Mutating a minibinder against a VRR-NUC domain-containing protein

The target was a VRR-NUC domain-containing protein, or one domain of it: MIPKYENTLAYAKATGQVPLEDHEMMYFADWLRVNKIPFTHVANERVASVQYKKKLKAMGTSAGFPDMLVFLPSKIVFVEMKRAKKSLSRVSDEQEDWVDTINCYGYANAKVCYGSGEAIDFIKSELGRTR

The starting design was a helical minibinder of 88 residues: MSLREMYERASDLLVEAFEAGGRGLREAMAALADGLLEARAQGDEEWMNKLTFLIKWAVKRMSDSQFEQFLRILQKKFARRWEEAARQ

Backbone model:
């Protein structure tokens, strides 16, 4: 969280600095909590404790799977968060492939969002749709 | 059942189902979703992370139709749980 500022856009305007991706994720998560929208963050392999790796350690995980799952009443929305300035971000082929794949399903939607503001707008838009 | 026990059950069922060519995968998916819901209800970030890692692990091994089934199970369980919580 960026405690001095209302949101990461306000931070960027006041300081001239582009928030880090982790800050965008934290702000978006806080917005979801305040609005009582259920979500989970998809952990990478290093966050997953060493102790359960006995059965899983050689098998790996899916590269490029989106960072955030947001559970709306009629669908699951997947968000791949990036920094607000596109030139400071890379979207991998695997990430694009996952977004395209998820968008083929009727119970899901996915988007690469450049900053928490885009992610919030995406969630608001999806809440207003029947899908 | 504790979050550890829910995690171990989901993990064991997932491994067994994929080793059995997908037999029992629906039960495994449900166990994973139940664990994730409970960890979230308790606010337990450590177990949330472990259960979310199982999602990433399992998704790599799912066919398109199995993934769609998983999304449906997750969505249904989260919608029901949130309906119950919202009435309080």
């Amino acid at each position: 969280m960026i405690p001095k500022y209302e949101n990461t856009l306000a931070y960027a305007k006041a300081t001239g600095q582009v928030p880090l991706e982790d800050h965008e994720m934290m702000y978006f998560a806080d917005w979801l909590r305040v609005n009582k929208i259920p979500f989970t963050h998809v952990a990478n392999e290093r966050v997953a404790s060493v102790q359960y790796k006995k059965k899983l350690k050689a098998m790996g995980t899916s590269a490029g799977f989106p960072d955030m799952l947001v559970f709306l009443p009629s669908k699951i929305v997947f968000v791949e968060m990036k920094r607000a300035k596109k030139s400071l971000s890379r979207v991998s082929d695997e990430q694009e492939d996952w977004v395209d794949t998820i968008n083929c399903y009727g119970y899901a939607n996915a988007k690469v969002c450049y900053g928490s503001g885009e992610a919030i707008d995406f969630i608001k838009s999806e809440l207003g749709r029947t899908r | 059942m504790s979050l550890r026990e829910m995690y171990e059950r989901a993990s064991d069922l997932l491994v067994e189902a994929f080793e059995a060519g997908g037999r029992g995968l629906r039960e495994a998916m449900a166990a994973l979703a139940d664990g994730l819901l409970e960890a979230r209800a308790q606010g337990d970030e450590e177990w949330m992370n472990k259960l979310t890692f199982l999602i990433k692990w399992a998704v790599k091994r799912m066919s398109d139709s199995q993934f769609e089934q998983f999304l449906r199970i997750l969505q249904k369980k989260f919608a029901r749980r949130w309906e119950e919580a919202a009435r309080q």

The binder laid its third and fourth helices across a largely hydrophobic site. Helix 3 met target V42, M59, T61 and F65, while helix 4 met target F71, I76, Y105 and Y107. All structures and outcomes here come from computed predictions, not measurements. Each mutant was made from and compared with the template, meaning the best design so far.

K56H replaced a helix 3 lysine that lay against target V42 and T61. In simulations of the complex, it was predicted to bind less favorably than the template and was dropped. Histidine kept those neighbors, added target S62 and F65, and hydrogen bonded to the S62 backbone. Binder K60 lost its bond to the target M59 backbone, but the contacts do not clearly explain the decline.

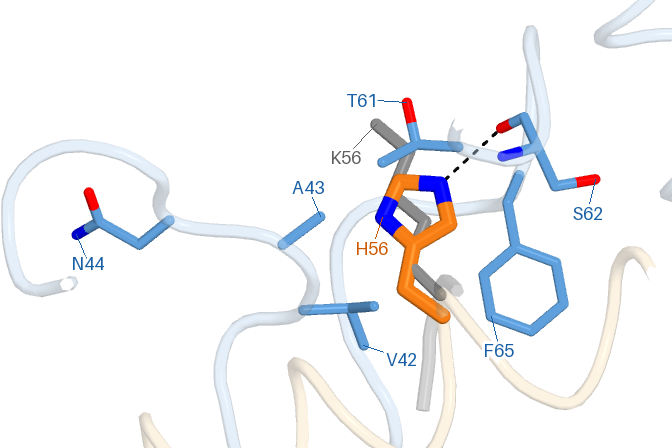
K56H near target V42, T61, S62 and F65, with the old side chain gray, the new one orange and target residues blue. In every panel, a dashed line is a polar contact in that particular model; a bond that most other predictions lack is treated as absent in the text.

T52Y+F78T changed a helix 3 threonine touching target V42 and a helix 4 phenylalanine touching target F71. Its predicted binding was judged far better, and it became the template. The tyrosine spread across target T40, H41, V42, F65, D67 and L69 and hydrogen bonded to the P66 backbone. Binder T78 touched target F71 and I76, and helix 2 gained contacts too. Either mutation could have improved the fit.

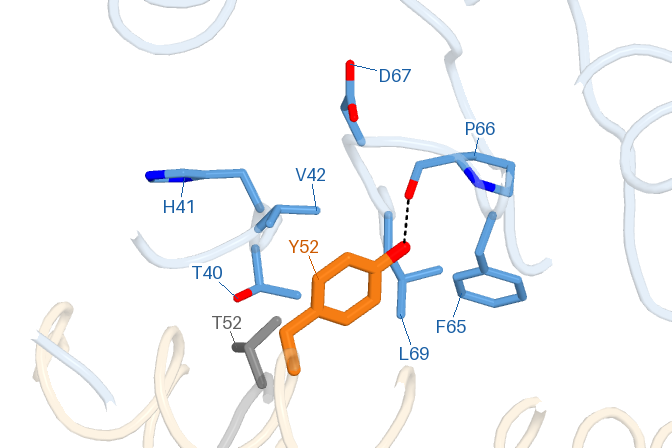
T52Y among target T40, H41, V42, F65, P66, D67 and L69.

Q75L+W82F altered helix 4, where the glutamine touched target S74, I76 and Y107. The tryptophan rested against target P38, L72 and P73 and hydrogen bonded to the F71 backbone. The pair appeared highly detrimental to predicted binding and was discarded. Leucine touched target K75 and Y107, while phenylalanine kept only P73. Losing the broad indole ring and its NH donor is a plausible cause, though the leucine may have contributed.

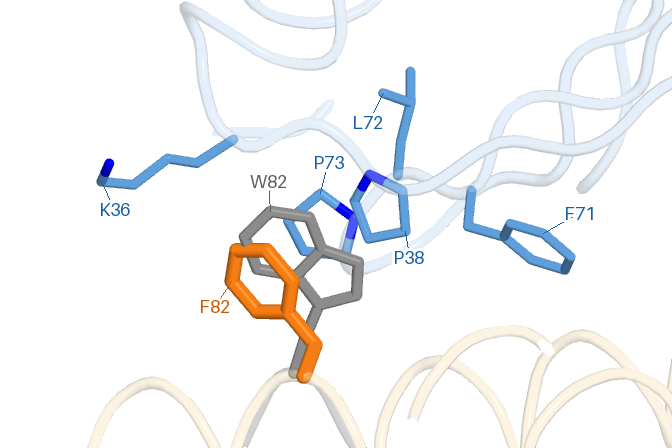
W82F beside target P38, F71, L72 and P73.

Q75A shortened that same glutamine and left the tryptophan alone. In simulations it was predicted to bind about as favorably as the template, which stayed in place, as it did after every tie. Alanine retained only target Y107, suggesting that the glutamine's other contacts were dispensable.

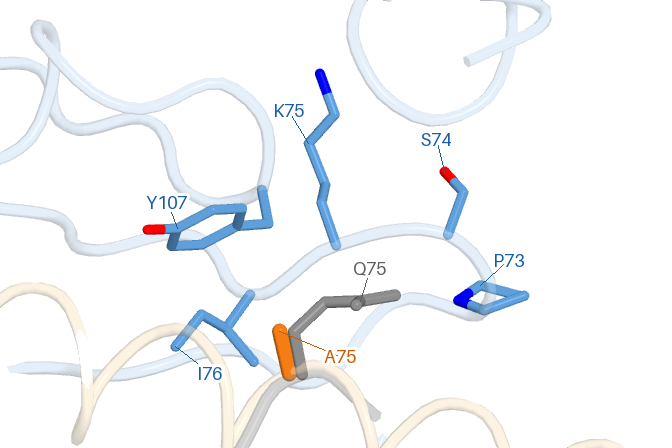
Q75A near target S74, I76 and Y107.

V59R replaced a helix 3 valine nestled against target F65 and W98. Its predicted binding was judged far worse, and it was rejected. The mutant could not be placed reliably on the target, so its contacts are unknown. A long, charged side chain probably did not fit this aromatic patch.

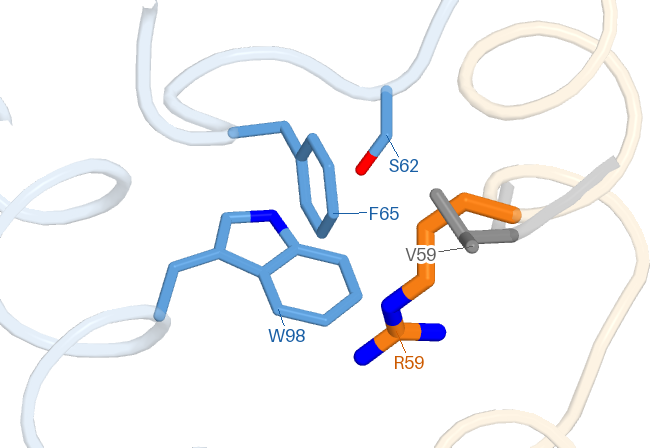
V59R laid onto the template's pose, with target S62, F65 and W98.

Y52F removed the hydroxyl from the binder tyrosine that bonded to the target P66 backbone. It appeared inconsequential for predicted binding. Phenylalanine lost that bond and the contact with target H41 but kept the other neighbors, so the hydroxyl probably added little.

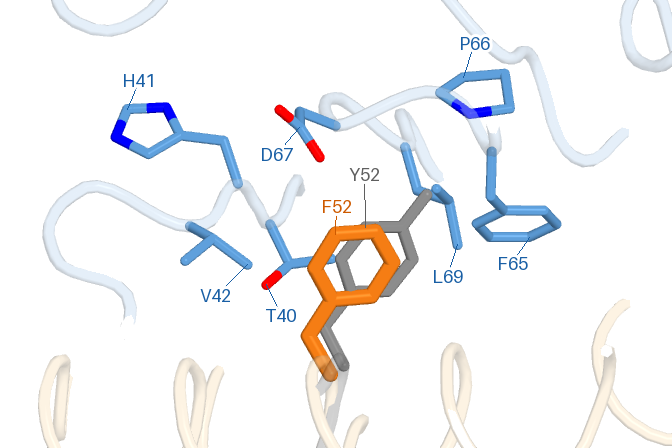
Y52F among target H41, V42, F65 and P66.

Y7L changed a helix 1 tyrosine with no consistent target contact in the template. The modelled mutant bound about as favorably. Leucine reached target Y52, apparently too peripheral a contact to matter.

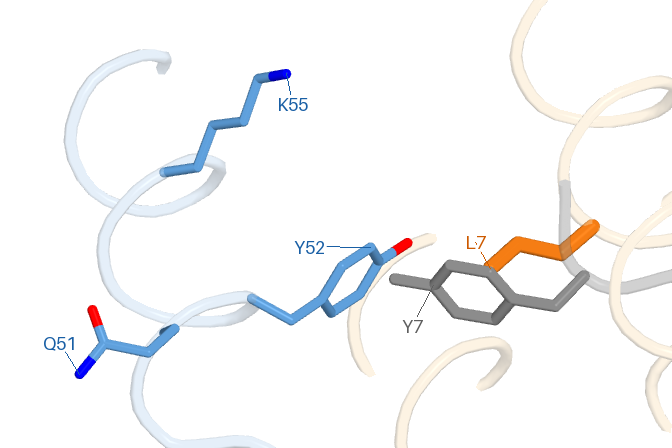
Y7L near target Q51, Y52 and K55.

L37V+R72A shortened a helix 2 leucine touching target F71 and a helix 4 arginine touching target Y107. Its computed binding was judged equivalent. Valine fell out of contact, while alanine still met Y107. Binder R40 now touched target F71, perhaps compensating for the leucine.

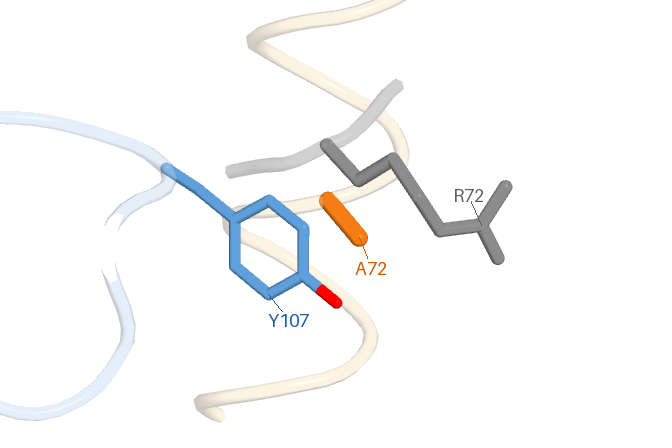
R72A beside target Y107.

E19D shortened a helix 1 glutamate that had no lasting partner on the target. It appeared to make no difference to predicted binding. Aspartate found no partner either, and it preserved the charge, which may explain the tie.

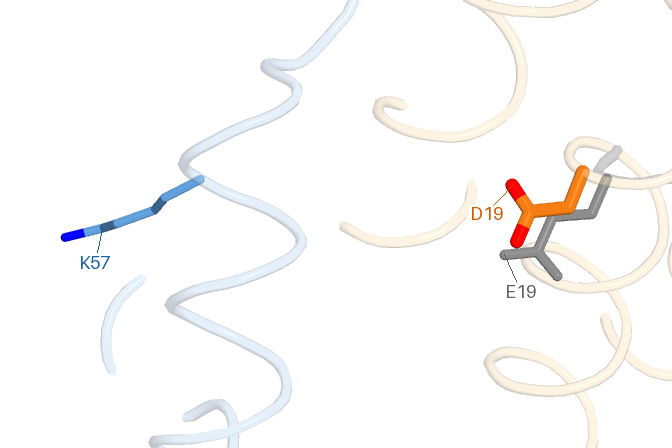
E19D with target K57.

R40V replaced a helix 2 arginine that touched target P38 and F39 and hydrogen bonded to the F39 backbone. In simulations it was predicted to bind more favorably, and it became the template. Valine gave up F39 and sat against target P38 and F71. A compact hydrophobic residue probably suited these nonpolar rings better than a flexible, charged one.

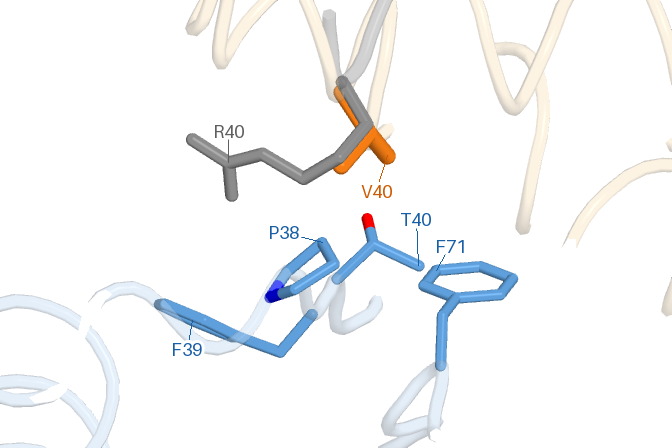
R40V among target P38, F39, T40 and F71.

R72H exchanged the arginine lying against target Y107. Scored against the new template, its predicted binding was equivalent. Histidine kept the contact, and binder E68 and L71 also reached Y107, to no evident benefit.

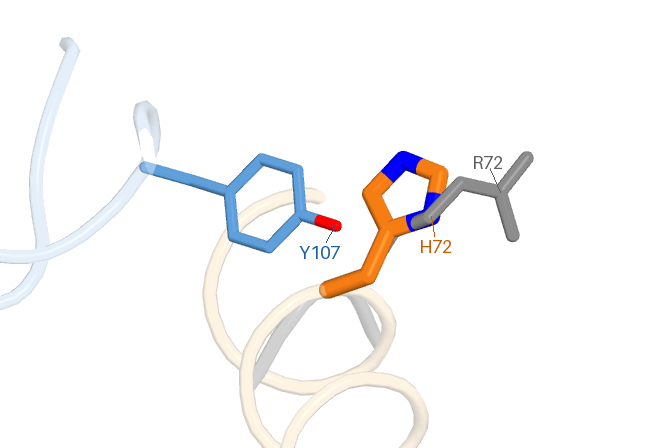
R72H beside target Y107.

V40M+W82M replaced the valine against target P38 and F71 and the tryptophan against target P38, L72 and P73. The pair appeared detrimental to predicted binding and was dropped. Both methionines kept those neighbors, and M40 added target F39, but the tryptophan's hydrogen bond to the F71 backbone vanished. So did a salt bridge from binder D12 to target K53. These losses, or the flexibility of either methionine, could account for the result.

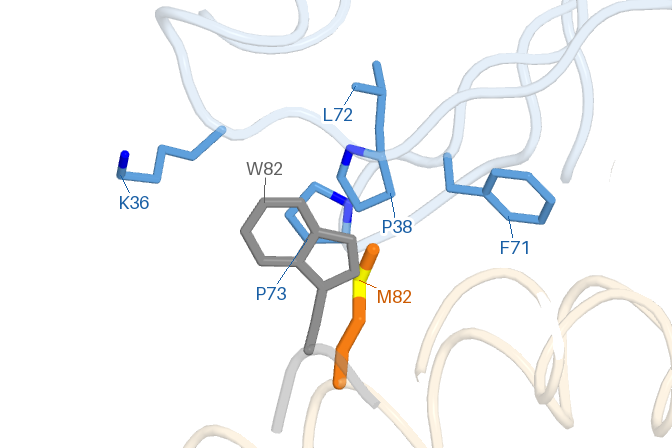
W82M beside target P38, F71, L72 and P73.

R61Y+R72S changed a helix 3 arginine bonded to the backbones of target M59 and G60, along with the arginine on target Y107. In simulations its computed binding was about as favorable as the template's. Tyrosine held on to M59 but lost G60, and serine still touched Y107. Neither positive charge seemed essential.

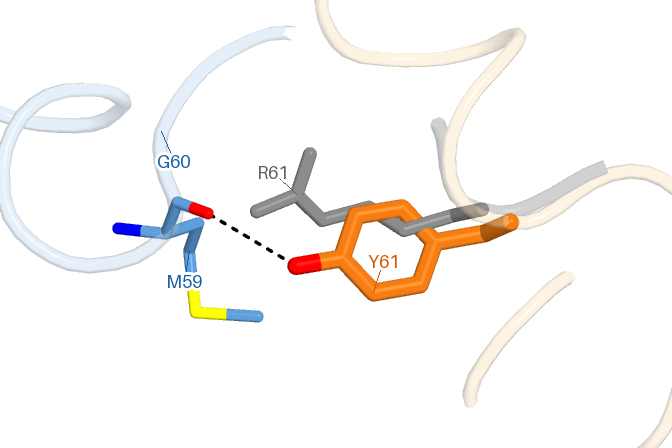
R61Y beside target M59 and G60.

D12L+K50Y replaced the helix 1 aspartate paired with target K53 and a helix 3 lysine that grazed target V47 and V50. Its computed binding was judged equivalent. Leucine made no lasting contact, and tyrosine only brushed target Y52. The lost salt bridge may have been worth little, as is common near solvent.

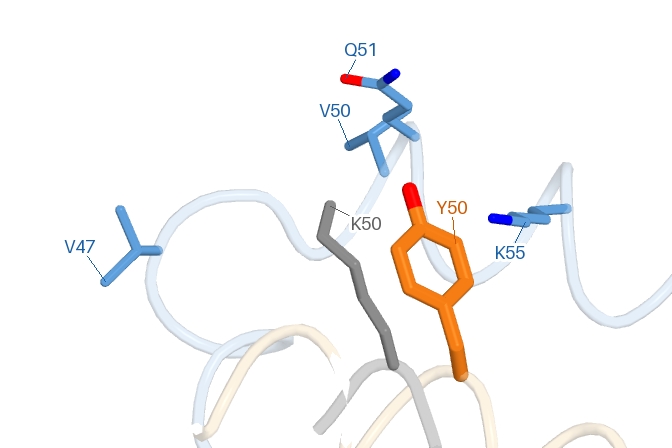
K50Y near target V47, V50, Q51 and K55.

K60E reversed the charge of a helix 3 lysine that touched target T61 and S62 and bonded to the M59 backbone. It appeared inconsequential for predicted binding. Glutamate hydrogen bonded to target S62 instead, so one polar interaction may have stood in for another.

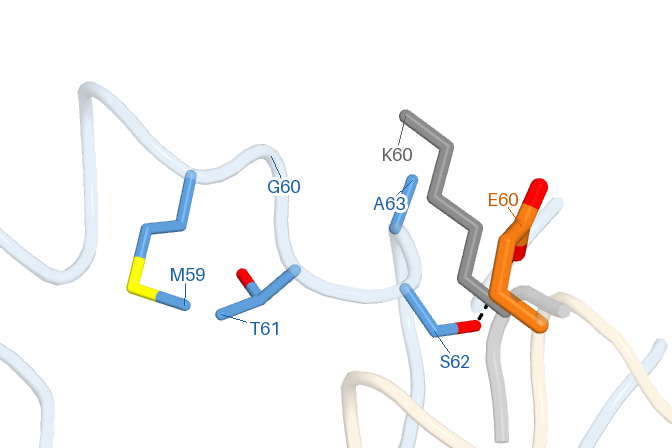
K60E near target M59, T61 and S62.

Y52T restored the starting threonine in place of the binder tyrosine that spanned target T40, H41, V42, F65, D67 and L69 and bonded to P66. In simulations it was predicted to bind more favorably than the template and was kept. Threonine touched target T40 and V42, and both it and binder K56 hydrogen bonded to the target A43 backbone. The smaller residue may have let helix 3 settle better, despite lost salt bridges to target R33 and D67.

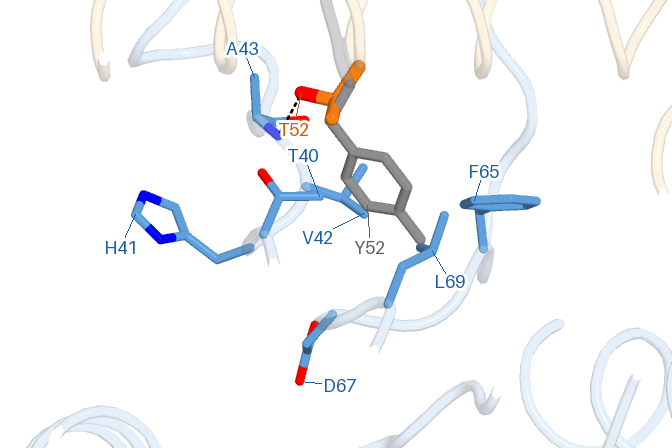
Y52T among target T40, V42, A43, F65 and D67.

That mutant was the best design overall: MSLREMYERASDLLVEAFEAGGRGLREAMAALADGLLEAVAQGDEEWMNKLTFLIKWAVKRMSDSQFEQFLRILQKKTARRWEEAARQ

It differed from the start only by R40V+F78T, yet it was predicted to bind far better, with a confidently modelled interface. Since the tyrosine at binder position 52 proved unnecessary, F78T may have driven the earlier large gain, although it was never tested alone.

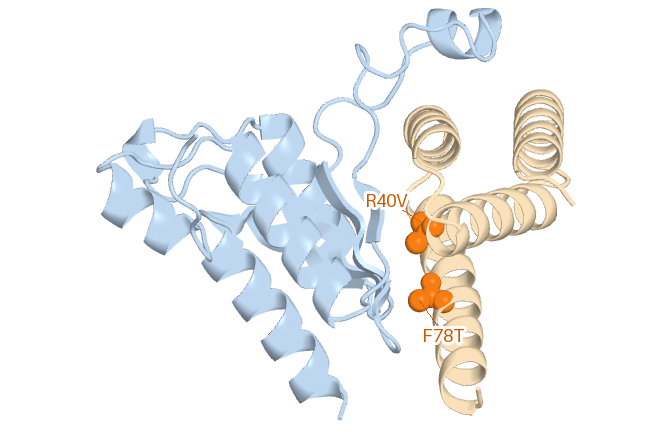
The final complex, with the target pale blue, the binder pale orange and the side chains changed by R40V+F78T as orange spheres.

For this target, the predictions favor compact side chains around target F71: valine at binder position 40 and, less certainly, threonine at 78. Nearby they favor tryptophan at 82, which combines a broad ring with a hydrogen bond to the target backbone. Both mutants lacking it fared worse, though each carried another mutation. On helix 3 they favor threonine at 52, lysine at 56 and a small hydrophobic residue at 59, facing target F65 and W98. Binder F67, L71 and L74 also covered hydrophobic surface but were never varied.

Binder positions 7, 12, 19, 37, 50, 60, 61 and 72 tolerated the mutations tried, and 75 accepted alanine. The predictions argue most strongly against arginine at 59, and also against arginine at 40, histidine at 56, and choosing a bulky side chain simply because it touches more of the target.